Refining a minibinder against a Halomonadaceae PAS domain-containing protein

The binder covered two neighbouring features of this PAS domain-containing protein: the edge of a strand near the start of the chain, and a helical face mixing greasy and polar side chains. All structures and binding effects here were computed, not measured, and may be mistaken.

Target sequence: MQNRTELRISLDDGAIDIPYKAGESDHGRIYPYQSLVAAPELISRIPEVEEFPELRRALLDINRPNASFETARVLTWRDSEQGYITCCAIGFHFRNRALFAQQGQCMLLAGRMLNEMLFHPLMATQITAPMLEIQRANLIAESCSGWIMDLYLAGHSEESQSAADDELEQRVAWFAAFLHREG

Starting binder, 66 residues: SSDEFVDLIKDSFHDPDDDDNPTITVISAGDDSAVFSLELDGKTLYFVAYLEGDELVVVPDYLLQN

Co-folded model of the target and the binder:
Amino acid sequence: MQNRTELRISLDDGAIDIPYKAGESDHGRIYPYQSLVAAPELISRIPEVEEFPELRRALLDINRPNASFETARVLTWRDSEQGYITCCAIGFHFRNRALFAQQGQCMLLAGRMLNEMLFHPLMATQITAPMLEIQRANLIAESCSGWIMDLYLAGHSEESQSAADDELEQRVAWFAAFLHREG
Amino acid sequence: SSDEFVDLIKDSFHDPDDDDNPTITVISAGDDSAVFSLELDGKTLYFVAYLEGDELVVVPDYLLQN
């Protein structure tokens, strides 16, 4: 039985504040986030992109002028439960505030994305299936409520760390291309 | 109960302050799993849902997708 890509929706009433502030969470450190839409040069201050060129490229593309989405969170980490595993979380949301406010629009996007992943040889896997989480969010500077989508991607290899890293990068590139087609 | 789970699914996607809520139709349900459709903007998608802890896990039901 193969693992499958999942969408997860939190059932509590909590909301994530954007921009993220530095702090701690159940899963480690929460890094401060700075918008790349307003200041793309700040990409050089995201340590995660130093190691992953496709992540750098993806962030620049997602946050480009006149795009439909922007990122609000980027994390990478490594895990070793079964071989080599390299993980990434990318939090993103609609720029259009009417769409940002609609969970249903997030569900439409998620449904399309997950359907493409199910039939894509790169994205289908038994061990490191992608996961998308939809959570309430607040744009603090604008006093606007809406929804953030957190996409969790991973690469896995029994052979080497570099092969796991390469699979993650290929998956990140796929995701950036998907969002580019969406707008 | 299955009625409670149906209500949970319908409530999960409803914001009473939003005029653009999707239409949720539960096609089948057990006590902790369901198949439902979501319709918004003339588009319909089908999902399978079940609970894991404090999260609703939703998987596209690609056999029902158009």

In the starting model, the binder's fourth strand paired with the target's edge through backbone hydrogen bonds, from binder V58, L56 and D54 to target L7, I9 and L11. The binder's first helix and middle strands lay against the target helix around M107 and L108. Each step changed the binder and was compared with the parent sequence, the best design up to that point.

The first step, L40→V + V59→E, was predicted to leave binding about the same. In the second strand, V40 touched target R112 in place of G104, Q105 and L108. In the fourth, E59 made a salt bridge with target R4 but sat near the like-charged E6. The binder also shifted, and gains and losses may have cancelled. The parent sequence stayed.

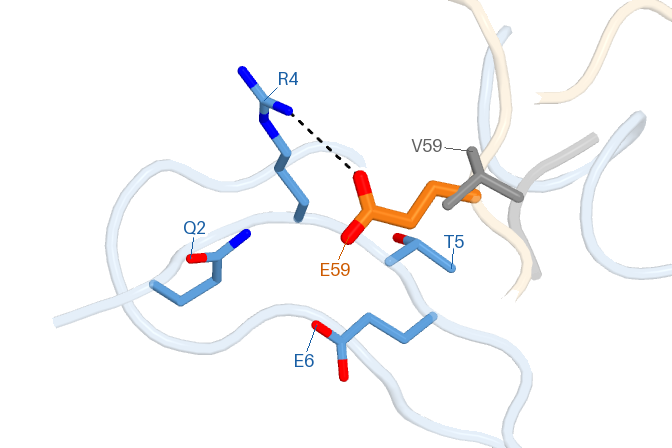
V59→E beside target Q2, R4, T5 and E6, with the old side chain gray, the new one orange and target residues blue. Throughout, dashed lines are the polar contacts of just the one model drawn; a bond that most other predictions lack is treated as absent in the text.

With L56→I, the binder was predicted to bind more weakly. In the pairing strand, leucine had hydrogen-bonded through its backbone to target I9 and nestled against I9 and L11, whereas isoleucine hardly reached either. Branching closer to the backbone probably suited this spot poorly, so leucine remained.

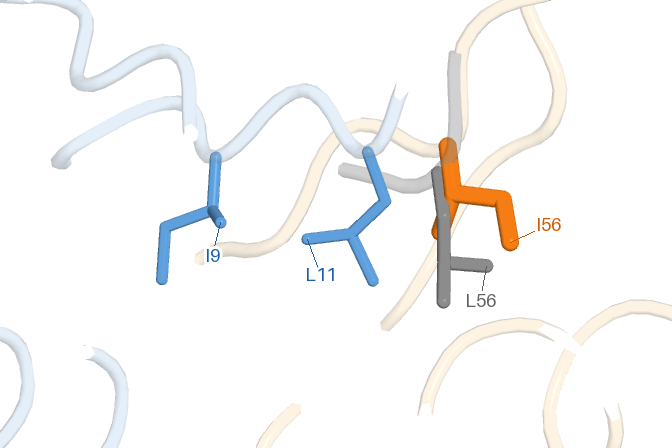
L56→I with target I9 and L11.

E55→D, next door, made little difference to predicted binding and was not kept. The shorter acid lost its packing against target R8 but preserved the salt bridge, and still lay near the like-charged E133. Charge seemed to matter more here than length.

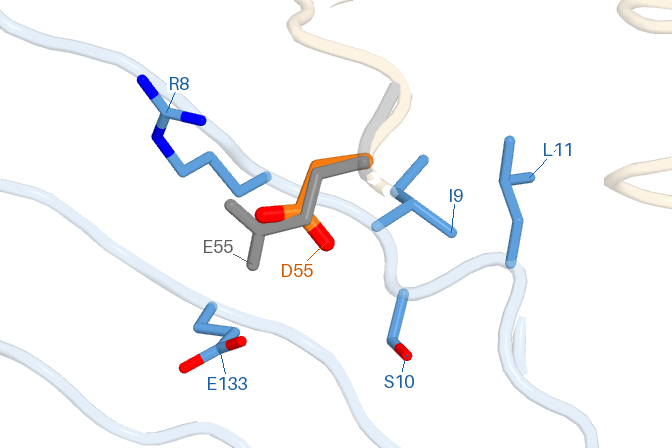
E55→D with target R8, I9, S10, L11 and E133.

The F13→P variant was predicted to bind far more weakly, and it was dropped. No reliable bound arrangement emerged. From the binder's first helix, phenylalanine had rested on target I9, Q103 and M107, spanning strand and helix. Proline removed that ring and may also have distorted the binder's helix.

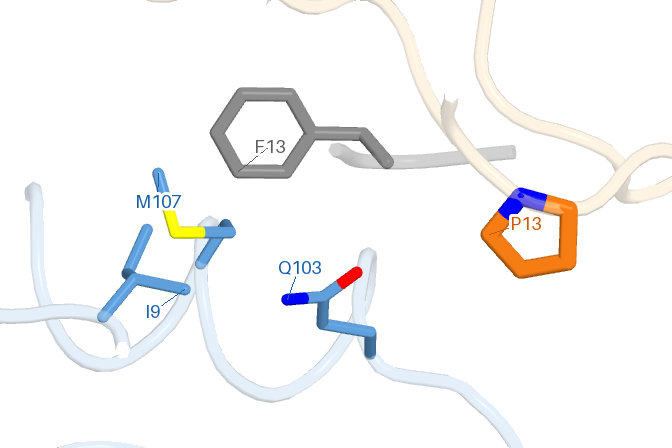
F13→P laid onto the earlier design's pose, with target I9, Q103 and M107.

Y50→F, in the third strand, gave a design predicted to bind more tightly. Tyrosine had hydrogen-bonded to target R4 and E6; phenylalanine, lacking the hydroxyl, simply leaned on R4. The binder shifted, bringing its S12, D15 and P22 to target M107, Q105 and L108 respectively, while its F13 left I9 and Q103 and its L38 left M107. The benefit may have come from this repositioning more than from the ring itself. This became the parent sequence.

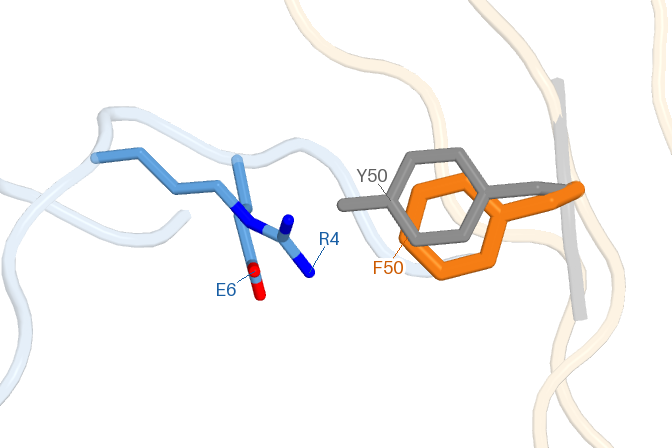
Y50→F with target R4 and E6.

After L45→F, also in the third strand, the design was predicted to bind more weakly. Both side chains lay against target N115, although binder L40 lost touch with target R112. The rigid ring may have fitted awkwardly against the helix, and it was not adopted.

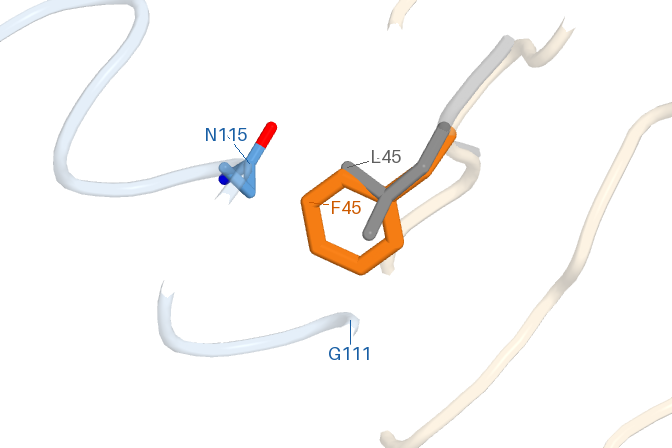
L45→F with target G111 and N115.

The pair S12→Q + F47→L was predicted to bind more tightly. In the first helix, glutamine kept serine's contact with target M107 and added a hydrogen bond to Q103. In the third strand, F47 had only grazed target L114, and leucine made no lasting contact. The longer polar side chain was a plausible contributor, but neither substitution was tested alone. Both entered the parent sequence.

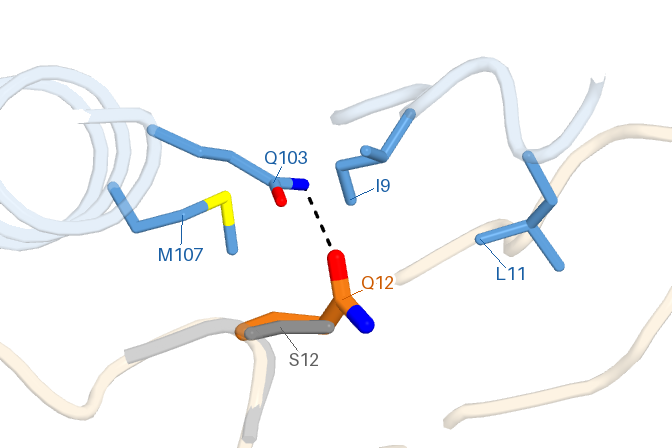
S12→Q with target I9, L11, Q103 and M107.

L40→I was predicted to tighten binding. Leucine had by then been lying on target G111 and R112, and isoleucine kept these while adding L108. Glycine leaves a shallow hollow on a helix, which this branched side chain may have filled more snugly. The substitution was carried forward.

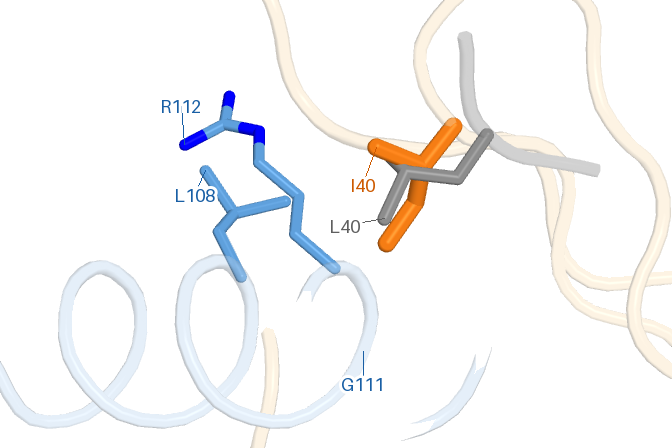
L40→I with target L108, G111 and R112.

L56→Y produced a binder predicted to bind far more weakly, and was discarded. The model could not place it with confidence, so its contacts were unknown. Tyrosine was probably too bulky for leucine's place beside target I9 and L11. Together with the isoleucine result, this suggested a site sensitive to shape.

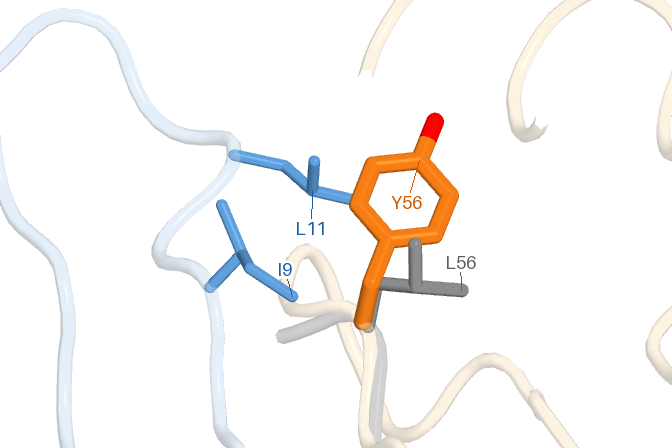
L56→Y laid onto the earlier design's pose, with target I9 and L11.

Predicted binding was essentially unchanged by D18→S. The loop aspartate had hydrogen-bonded to target Q105, which serine only brushed. A bond from a flexible loop may be worth little when water can replace it. The parent sequence kept its aspartate.

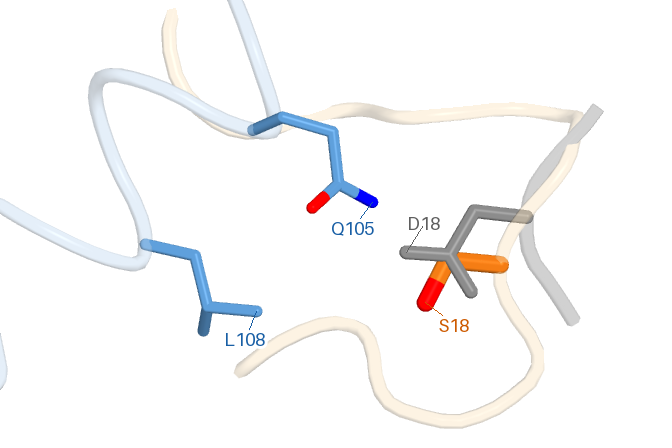
D18→S with target Q105 and L108.

The L45→Q design was predicted to bind about as tightly as the parent sequence, which stood. Glutamine retained leucine's contact with target L114, added N115, and hydrogen-bonded to both N115 and the backbone of G111. Those bonds perhaps only repaid the cost of stripping water from an amide.

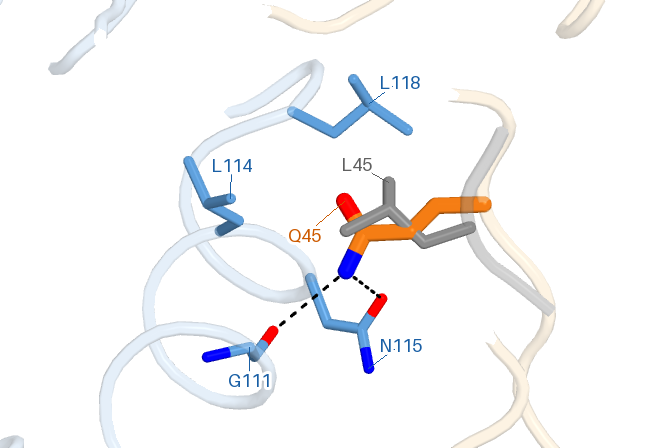
L45→Q with target G111, L114, N115 and L118.

Q12→K + D54→L was predicted to weaken binding greatly. Lysine lay against target I9 and Q103 but lost glutamine's hydrogen bond and its contact with M107. In the loop, L54 kept the backbone bond to target L11 and removed a charge repulsion with target D12, while binder E55 lost contact with target I9. A charge in greasy surroundings, or a turn deprived of its aspartate, could have been responsible. Neither substitution was kept.

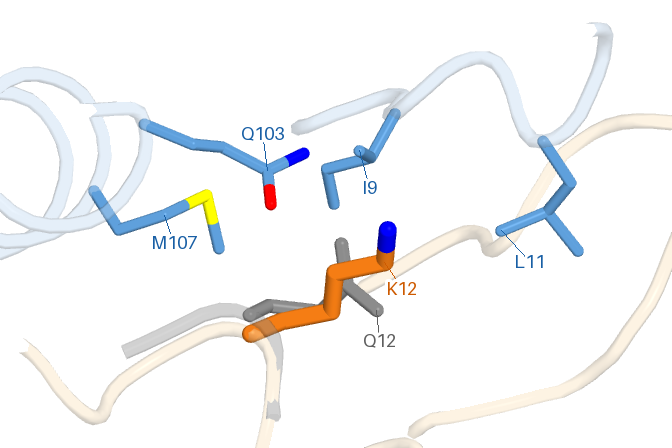
Q12→K with target I9, L11, Q103 and M107.

At the binder's tail, Q65→R + N66→L led to a design predicted to bind more weakly. Glutamine had rested on target L118 and F119, whereas arginine scarcely met L118. Position 66 had no stable contact either way, and binder L45 lost target L114. Poorer coverage of this greasy patch was a possible cause, and the pair was set aside.

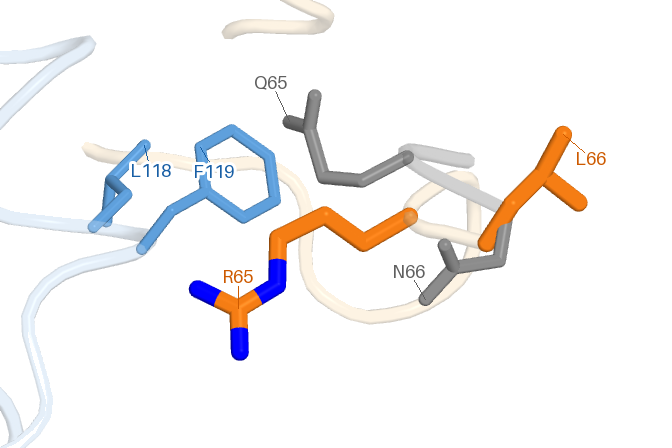
Q65→R + N66→L with target L118 and F119.

The binder carrying P22→V + L45→F was predicted to bind more weakly. Loop valine touched target L108 as proline had, while F45 exchanged target L114 for N115. The result matched that of L45→F alone, though losing proline's stiffness might also have contributed. The parent sequence was retained.

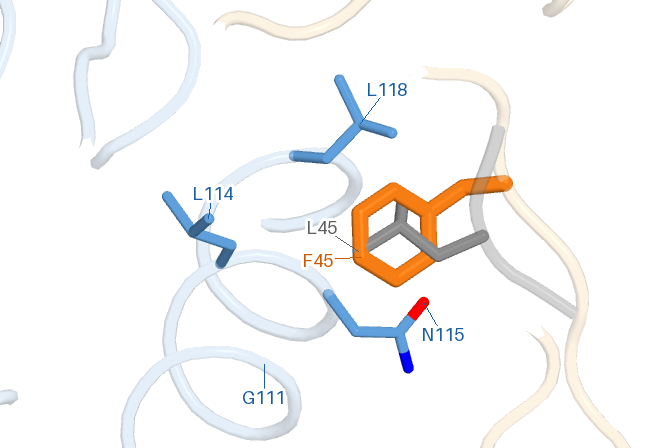
L45→F with target G111, L114, N115 and L118.

With D15→A + V58→I + Q65→N, the design was predicted to bind more tightly. In the pairing strand, I58 kept valine's backbone bond and packing with target L7 and extended to I9. Loop A15 largely withdrew from target Q102, N65 still covered target L118 and F119, and binder D20 gained a hydrogen bond to target Q105. Fuller packing along the strand may have helped, but the effects could not be separated. All three joined the parent sequence.

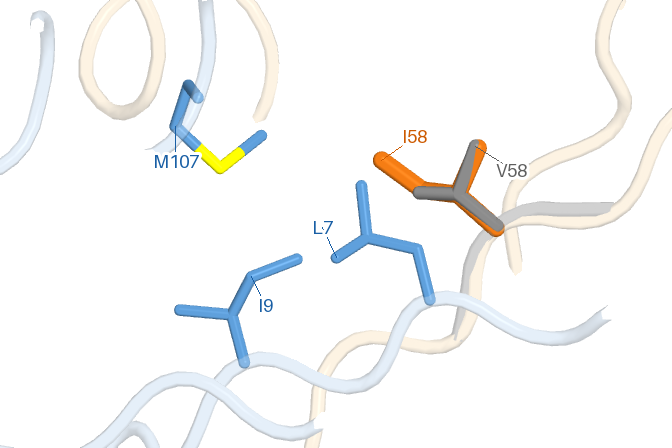
V58→I with target L7, I9 and M107.

L8→D was predicted to make the binder bind more weakly. Leucine in the first helix had packed against target L11, and aspartate found no steady partner. Although binder I40 picked up target R112, the lost hydrophobic contact probably mattered more. Leucine stayed.

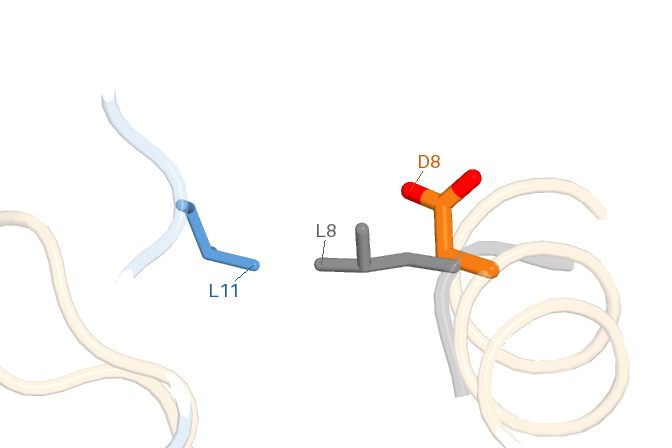
L8→D with target L11.

The combination I40→L + L56→Y + I58→V was predicted to bind much more weakly, and was rejected. With no dependable placement, the fate of the old contacts was unclear: I40 on target L108 and G111, L56 on I9 and L11, and I58 on L7 and I9. L56→Y had caused a large drop alone and could have sufficed here, leaving the cost of the two reversions unknown.

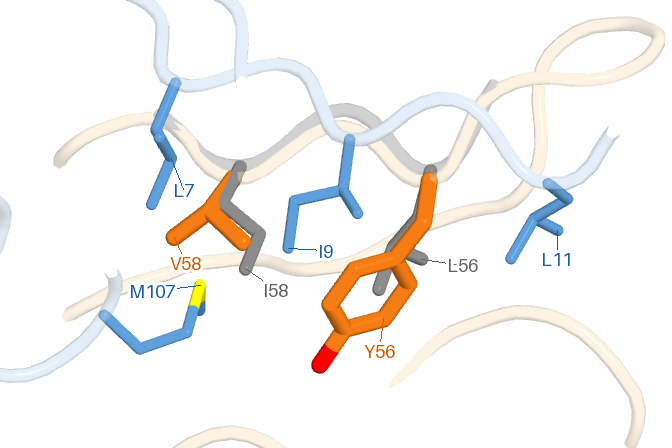
I58→V and L56→Y with target L7, I9, L11 and M107.

The best design overall carried S12→Q + D15→A + L40→I + F47→L + Y50→F + V58→I + Q65→N. It was predicted to bind far more tightly than the starting binder, and its interface was modelled with confidence.

Final binder: SSDEFVDLIKDQFHAPDDDDNPTITVISAGDDSAVFSLEIDGKTLYLVAFLEGDELVIVPDYLLNN

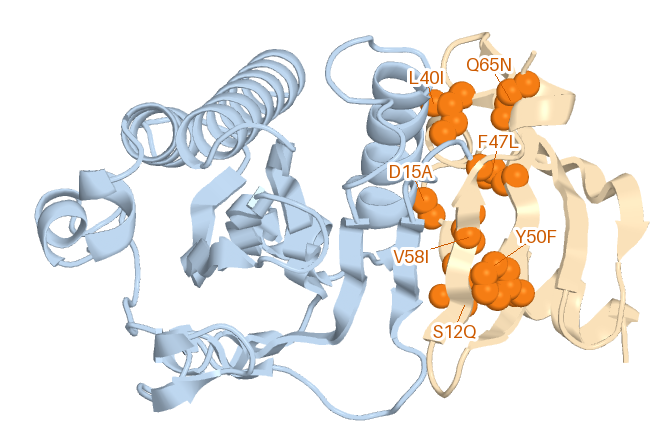
The whole final complex, with the target pale blue, the binder pale orange and side chains that differ from the start as orange spheres.

For this target, the predictions favored a strand paired with target L7, I9 and L11 and backed by well-fitted aliphatic side chains: leucine at binder positions 8 and 56, and isoleucine at 58, though that came in a group. An acid of either length at binder 55 suited target R8. Against the target helix, they favored isoleucine at binder 40, phenylalanine at 13, and leucine or glutamine at 45. Less certainly, they supported glutamine at binder 12 facing target Q103 and an amide at 65 over target L118 and F119. Phenylalanine was preferred to tyrosine at binder 50, despite the lost hydrogen bonds.

The predictions argued against isoleucine or tyrosine at binder 56, proline at 13, phenylalanine at 45 and aspartate at 8, and against the pairs that brought positive charges to 12 and 65. Overall, they favored a close hydrophobic fit along strand and helix, while extra polar contacts did not reliably help.